Student: The target is C-type lectin domain family 4 member E-like, from Salmoninae.

Its sequence, possibly a single domain, is: RDQLQTRYNTLTKERDQLQKETERLKQSLVEKVCPQGWKKLGNSCYYVSTESKSWEESRQDCRNRGADLVVINSQEQQTLVNWLCGVKKYVWIGLTDSVSEGTWKWVDDTPLTTQYWNSGQPNGEGAENCVYFYSRSSDTGAWWDYDCYYEYRWICEK

The starting minibinder is: MTKKELRKKFMKNKIKVMREHGRLPEAPTEEEKEEARILLKKLLAILKSGKVSDEELIKIMEEEIEKVVKSL

Predicted structure:
Amino acid sequence: RDQLQTRYNTLTKERDQLQKETERLKQSLVEKVCPQGWKKLGNSCYYVSTESKSWEESRQDCRNRGADLVVINSQEQQTLVNWLCGVKKYVWIGLTDSVSEGTWKWVDDTPLTTQYWNSGQPNGEGAENCVYFYSRSSDTGAWWDYDCYYEYRWICEK
Amino acid sequence: MTKKELRKKFMKNKIKVMREHGRLPEAPTEEEKEEARILLKKLLAILKSGKVSDEELIKIMEEEIEKVVKSL
């Protein structure tokens, strides 16, 4: 009888834990709702600017919207960003080596692992500390380094 | 003038001149980017030297940008 009560209490705790985990999983599966003017792709919302600004001003605009410049660390994200841009379009993305020359870092501090540099890039050696994406129809686009003060449209992600 | 201010002014002036001459800044060629790097490097060296005033450096910048854009 006492062993049955102990067993029952244990099973109750296990059930409660599984119920909590199930609820967490259900919330992670809820489709993300994006603000008006943003596009939902995967589990993120994306905003493509209509204006062109420097990299820092573009980043600040993203931050003012509760987001940051887009981070690309998978082929899926590269493909999605390429579609989002349209064909033959240039946008700033969230990659820079302004803190330490030659060390490229994402704005969210995730590691630079998968890379989509165009052939011969990066090539700016201290003068080109920011990265733009160029969208293409023949593949999933590519990255170039360029001067952070040049003005491009940009993509925010949140 | 700081290096940061020079870079910003250089890019804004270059974009303006390119638009005035019918160039599209969204699609600079690699040759145009290299010419811009070389010119900016020269302007930064002049700034570092301390031999010219900011006003003189801006004038040099404007003249050199115009020459480069016309040669494209």
């Amino acid at each position: 009888r006492d062993q049955l009560q102990t067993r029952y209490n244990t099973l109750t705790k296990e059930r409660d834990q599984l119920q909590k985990e199930t609820e967490r999983l259900k919330q992670s599966l809820v489709e993300k709702v994006c603000p008006q003017g943003w596009k939902k792709l995967g589990n993120s919302c994306y905003y493509v600017s209509t204006e062109s600004k420097s990299w820092e001003e573009s980043r600040q605009d993203c931050r003012n919207r509760g987001a940051d410049l887009v981070v690309i660390n998978s082929q899926e994200q590269q493909t999605l960003v390429n579609w989002l841009c349209g064909v033959k379009k240039y946008v700033w993305i969230g990659l820079t080596d302004s803190v330490s020359e030659g060390t490229w870092k994402w704005v969210d501090d995730t590691p630079l692992t998968t890379q989509y540099w165009n052939s011969g890039q990066p090539n700016g050696e201290g003068a080109e500390n920011c990265v733009y994406f160029y969208s293409r129809s023949s593949d999933t686009g590519a990255w170039w380094d360029y001067d952070c003060y040049y003005e491009y449209r940009w993509i925010c992600e949140k | 003038m700081t290096k940061k201010e020079l870079r910003k002014k250089f890019m804004k002036n270059k974009i303006k001149v390119m638009r005035e001459h019918g160039r599209l800044p969204e699609a600079p060629t690699e040759e145009e980017k290299e010419e811009a790097r070389i010119l900016l490097k020269k302007l930064l060296a002049i700034l570092k030297s301390g031999k010219v005033s900011d006003e003189e450096l801006i004038k040099i910048m404007e003249e050199e940008i115009e020459k480069v854009v016309k040669s494209l």

Tutor: Every structure and outcome here is a computer prediction, and none has been measured.

Student: What do the binder swaps Lys8Ile and Ala27Ile do?

Tutor: The candidate ranks lower than the start. Both add branched, hydrophobic side chains, in helix 1 and the following loop respectively. Neither design is placed reliably on the target, so contacts cannot explain the difference.

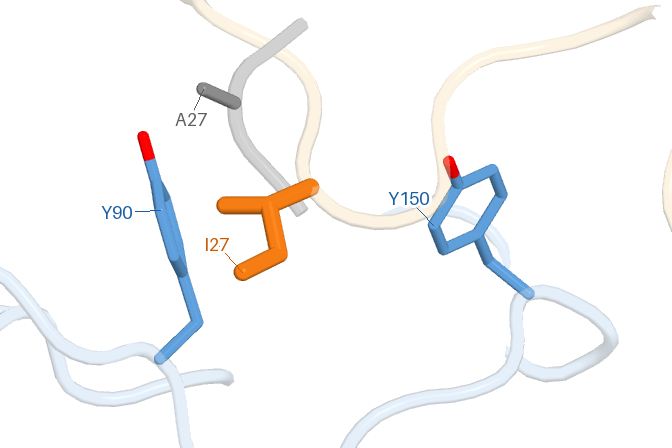
Ala27Ile near target Tyr90 and Tyr150, with the old side chain gray, the new one orange and target residues blue. Each close-up shows one of several predicted models, with close polar atoms joined by dashes; only those that persist from model to model count as bonds in the text.

Student: What about Pro25Ile with Ala27Leu?

Tutor: It comes out behind the start. The loop gives up a rigid proline and gains greasy bulk, still without a dependable docking position.

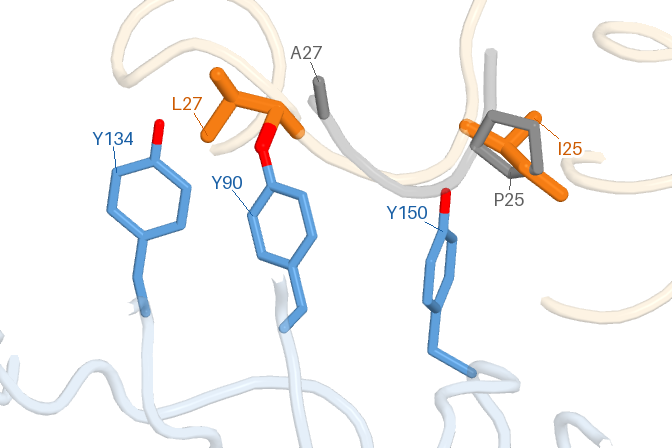
Ala27Leu and Pro25Ile with target Tyr90, Tyr134 and Tyr150.

Student: And Pro25Ile with Glu30His?

Tutor: That is predicted to bind worse, so the start remains the current lead. Alongside the loop change, helix 2 loses a negative charge, but the placement is too uncertain to interpret.

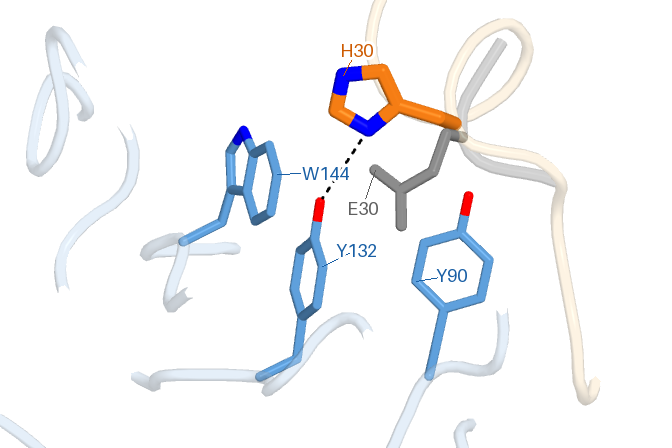
Glu30His near target Tyr90, Tyr132 and Trp144, with the old binder laid onto the new pose.

Student: How do Lys14Gln and Glu66Asp fare?

Tutor: They rank far higher, and this candidate becomes the current lead. The binder now docks in a well-defined way. Its Gln14, in helix 1, hydrogen-bonds to target Tyr146 and rests against target Tyr150, while Asp66 in helix 3 makes no lasting contact. A neutral amide may suit those aromatic rings better than a charged lysine, though neither swap is tested alone.

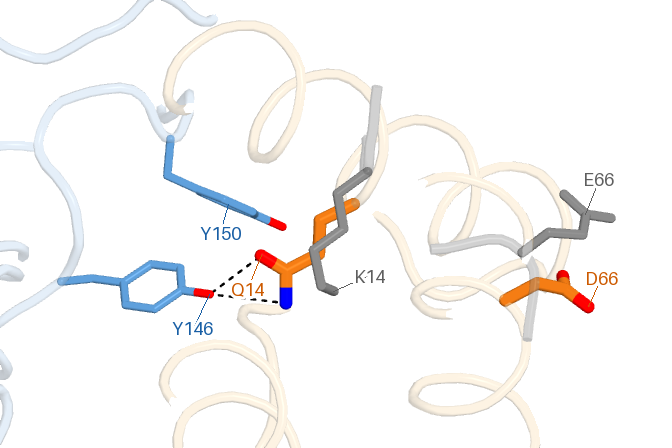
Lys14Gln and Glu66Asp, shown with target Tyr146 and Tyr150.

Student: From there, what happens with Lys8Gly and Ala27Gln?

Tutor: The pair is predicted to be very damaging. Binder Lys8 lies against target Tyr149, which glycine hardly reaches, and glycine may also loosen helix 1. Ala27 sits against target Tyr90 and Tyr152; glutamine keeps the first contact and hydrogen-bonds to target Tyr132 and Tyr152. Despite those new bonds, packing is lost elsewhere, including binder Met11 against target Tyr146.

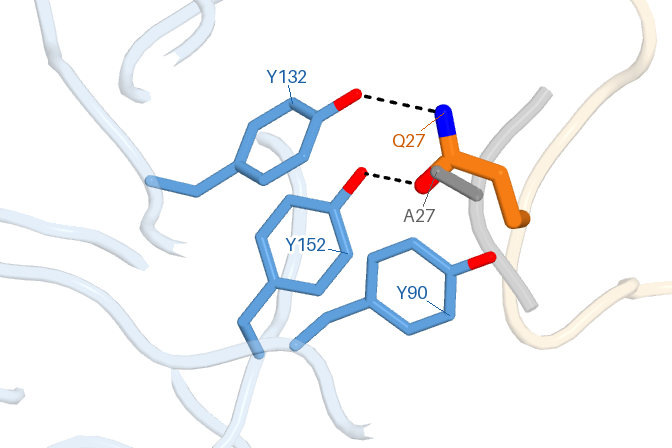
Ala27Gln among target Tyr90, Tyr132 and Tyr152.

Student: What of Arg7Ala with Arg37Tyr?

Tutor: It ranks far lower, and the docking becomes uncertain. In the current lead, Arg7 in helix 1 forms a salt bridge with target Asp147, while Arg37 in helix 2 forms one with target Glu128 and hydrogen-bonds to target Asn123. Removing both positive charges probably leaves this acidic patch without partners.

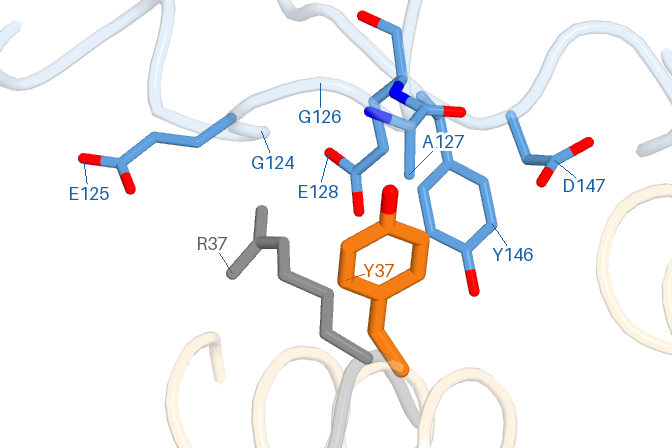
Arg37Tyr laid onto the earlier pose, near target Glu125, Glu128 and Asp147.

Student: Suppose the swaps are Ile15Lys and Glu20Ala?

Tutor: The candidate comes out behind. Both sit in helix 1. Ile15 touches target Tyr150 and Glu151; lysine keeps the tyrosine contact and hydrogen-bonds to the glutamate's backbone. Position 20 has no consistent target contact either way, so the contacts don't explain the decline.

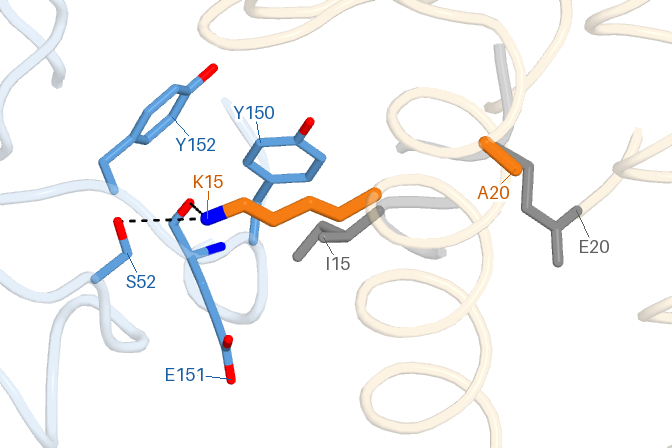
Ile15Lys and Glu20Ala, shown with target Ser52, Tyr150 and Glu151.

Student: How about Met11Arg and Gln14Phe?

Tutor: Predicted binding is much worse, with no reliable placement. Binder Met11, in helix 1, nestles among target Tyr146, Asp147, Tyr149 and Tyr150. Arginine brings charge into that largely aromatic site, and phenylalanine cannot make Gln14's side-chain hydrogen bond. Either could be responsible.

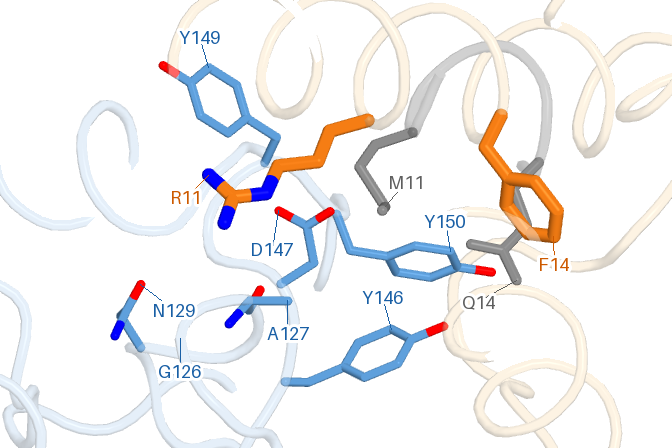
Met11Arg and Gln14Phe with target Tyr146, Asp147, Tyr149 and Tyr150.

Student: And Ile15Lys paired with Ile58Glu?

Tutor: This ranks higher and becomes the current lead. Like isoleucine, Lys15 lies against target Tyr150, but it also hydrogen-bonds to target Ser52 and the backbone of target Glu151. Binder Arg7 gains a salt bridge to target Glu128. Position 58, in helix 3, has no stable target contact before or after. Since Ile15Lys falls behind when paired with Glu20Ala, the accompanying swap evidently matters.

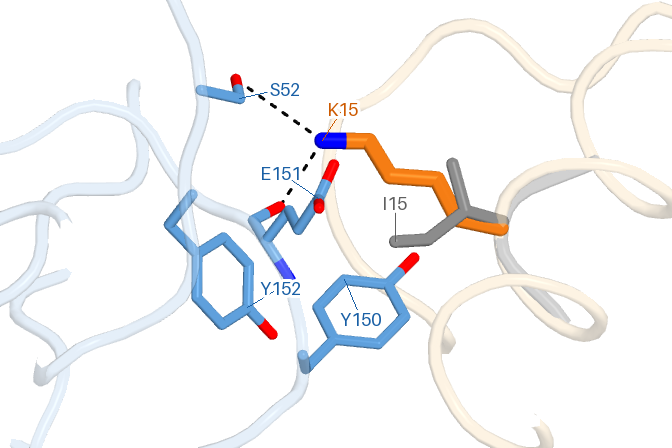
Ile15Lys beside target Ser52, Tyr150, Glu151 and Tyr152.

Student: What do Glu20Ala and Ser71Ala do?

Tutor: They come out far behind. Neither binder position, in helices 1 and 3, engages the target steadily, yet binder Gln14 loses its hydrogen bond to target Tyr146, and binder Arg37 its bond to target Asn123. The effect seems indirect, perhaps through the binder's own shape.

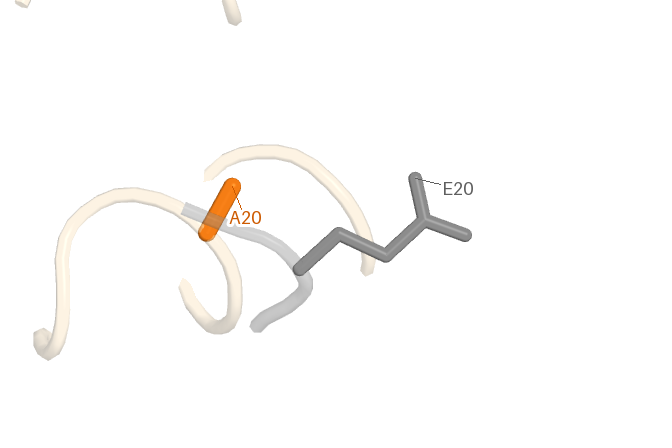
Glu20Ala with the old binder laid onto the new pose and no target residue close enough to draw.

Student: What if Ser71Ala goes with Lys8Ser?

Tutor: That ranks far lower. Ser8 still touches target Tyr149, and Ala71 finds no partner. Salt bridges rearrange, however: binder Arg37 replaces Arg7 at target Glu128, and binder Lys12 loses target Glu151. Lysine's length or charge at position 8 may help maintain the original arrangement.

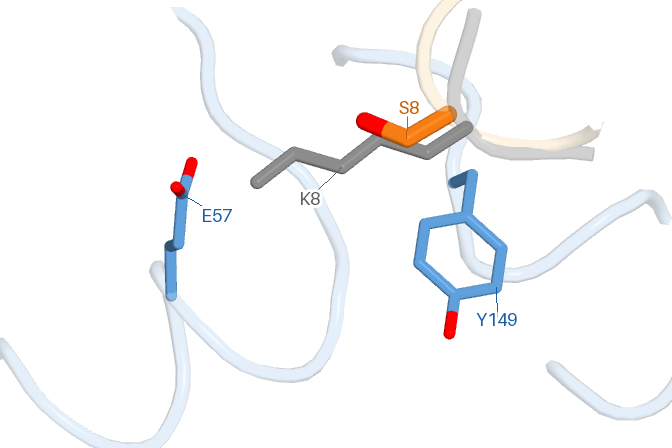
Lys8Ser near target Glu57 and Tyr149.

Student: How does Lys4Arg with Lys16Glu compare?

Tutor: It is predicted to be tolerated, ranking about level, so the current lead stays. In helix 1, Lys4 only grazes target Glu128 and Tyr149, whereas arginine packs against that tyrosine and hydrogen-bonds to it. Position 16 makes no regular contact in either form. The added contacts bring no clear gain.

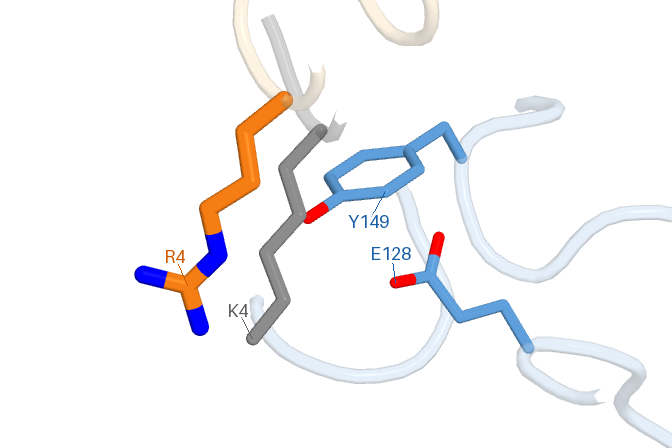
Lys4Arg beside target Glu128 and Tyr149.

Student: And Met11Lys with Arg37Gln?

Tutor: The prediction puts it far behind, without a trustworthy docking position. Charge again replaces methionine among the target's tyrosines. In the current lead, Arg37 hydrogen-bonds to target Asn123 and the backbone of target Asp145, and the shorter glutamine may not reach both.

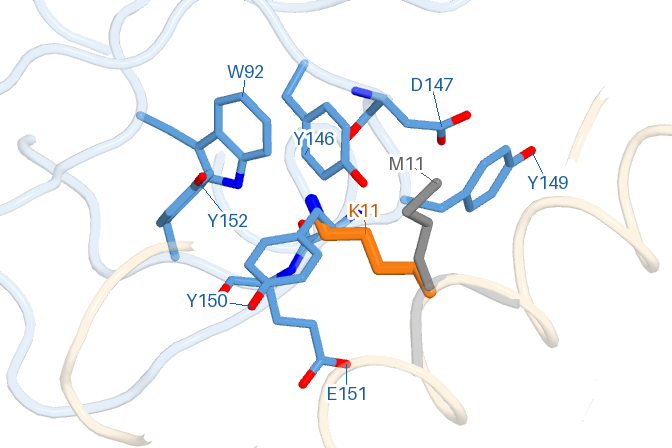
Met11Lys laid onto the earlier pose, among target Tyr146, Asp147, Tyr149 and Tyr150.

Student: What comes of Lys4Asp and Lys15Leu?

Tutor: They are predicted to bind worse. Asp4 makes fuller contact with target Tyr149, but brings negative charge near target Glu128, whose salt bridge shifts from binder Arg7 to Arg37. Leu15 fits against target Tyr150 and Glu151 without lysine's hydrogen bonds. Either change could contribute.

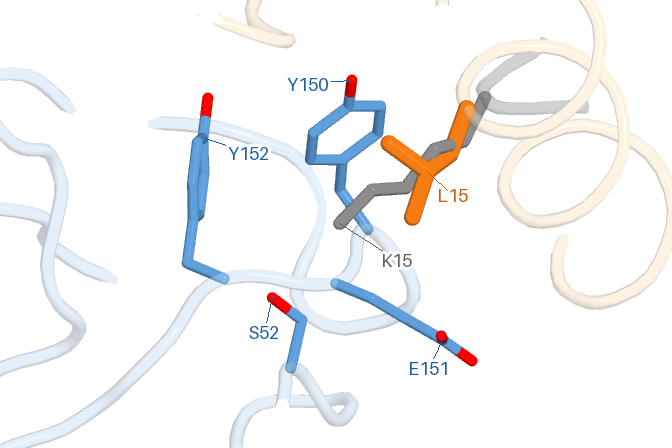
Lys15Leu with target Ser52, Tyr150 and Glu151.

Student: What about Lys8Glu and Ala27Ile?

Tutor: This candidate ranks much lower. Both positions keep their target neighbors, Tyr149 for residue 8 and Tyr90 and Tyr152 for residue 27. Yet binder Arg7 loses target Glu128, and binder Glu30 loses its hydrogen bond to target Gln121. Reversed charge or extra loop bulk may nudge the binder out of position.

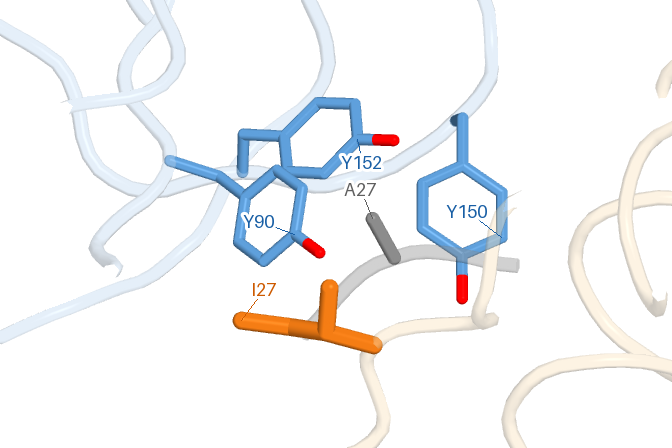
Ala27Ile near target Tyr90, Tyr150 and Tyr152.

Student: How do Lys8Pro and Pro28Val turn out?

Tutor: They are predicted to be severely damaging, leaving the placement unresolved. Proline may distort helix 1 where Lys8 meets target Tyr149. In the loop, valine replaces a rigid ring that rests on target Tyr146 and Tyr150.

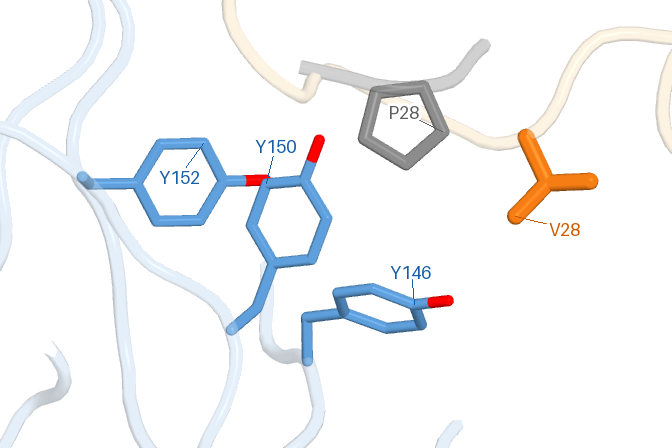
Pro28Val laid onto the earlier pose, beside target Tyr146, Tyr150 and Tyr152.

Student: And Gln14Asn with Ala27Leu?

Tutor: It falls far behind in the prediction, with no convincing docking. Asparagine keeps the amide but may be too short to bond to target Tyr146. Leucine may crowd target Tyr90 and Tyr152, where alanine fits.

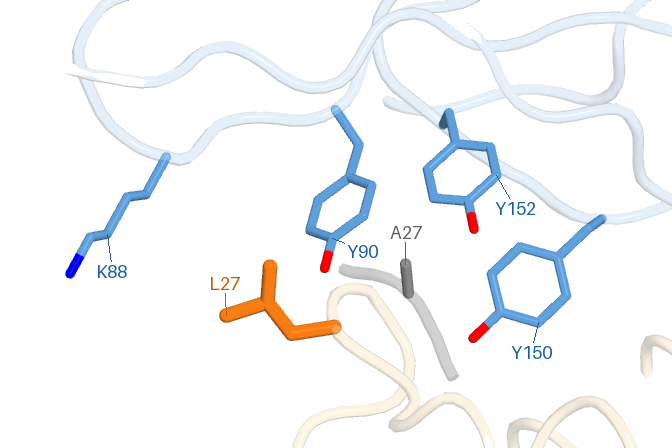
Ala27Leu with target Lys88, Tyr90, Tyr150 and Tyr152.

Student: What happens with Gln14Tyr and Arg37Leu?

Tutor: The candidate ranks far lower and cannot be placed with confidence. Tyrosine may be too bulky for Gln14's spot beside target Tyr146 and Tyr150. Leucine's side chain cannot reproduce Arg37's hydrogen bonds to target Asn123 and Asp145.

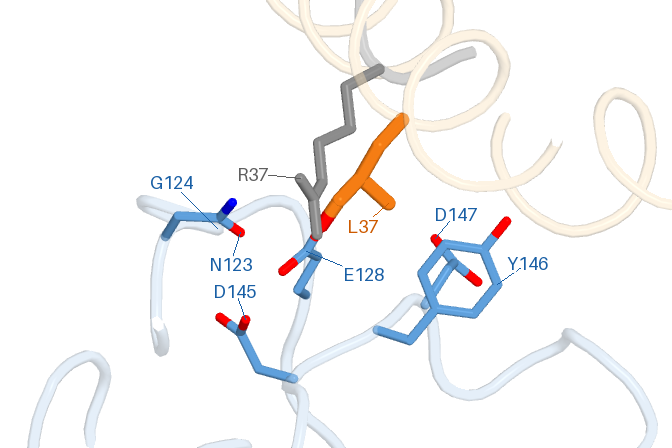
Arg37Leu near target Asn123, Glu128 and Asp145.

Student: Which design is best overall?

Tutor: The one carrying Lys14Gln, Ile15Lys, Ile58Glu and Glu66Asp. It ranks far higher than the start and has a confidently predicted interface.

Its sequence is: MTKKELRKKFMKNQKKVMREHGRLPEAPTEEEKEEARILLKKLLAILKSGKVSDEELEKIMEEEIDKVVKSL

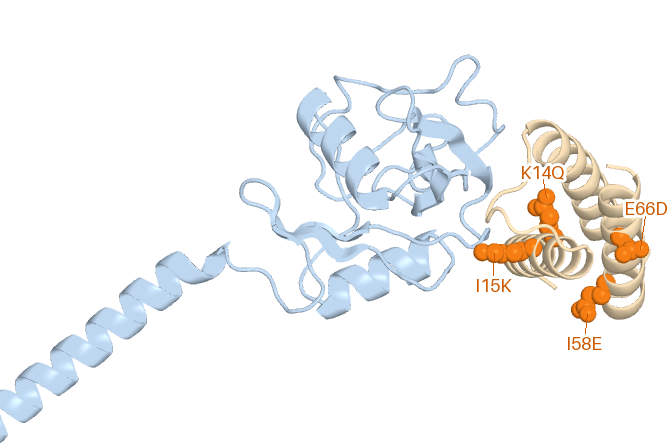
The whole final complex, with the target pale blue, the binder pale orange and side chains that differ from the start as orange spheres.

Student: So what does this target want from a binder?

Tutor: The predictions favor close packing on its tyrosines, surrounded by polar partners. On the binder, that means flexible, uncharged Met11, an amide with glutamine's reach at 14, and compact Ala27 and Pro28 in the loop. Lysines at 8 and 15 lie against target Tyr149 and Tyr150 respectively, with Lys15 adding hydrogen bonds.

Around that center, long positive side chains meet the target's acids: binder Arg7 pairs with target Glu128 and Asp147, Lys12 with target Glu151, and Lys41 with target Glu125. Binder Glu30, Lys33 and Arg37 supply hydrogen bonds from helix 2.

Because the swaps come in pairs, individual blame is uncertain. Still, the predictions disfavor candidates with charge at binder position 11, aromatic or shorter residues at 14, bulk at 27, or replacements for Lys8 or Arg37. They also favor keeping Glu20, even though it has no steady contact with the target.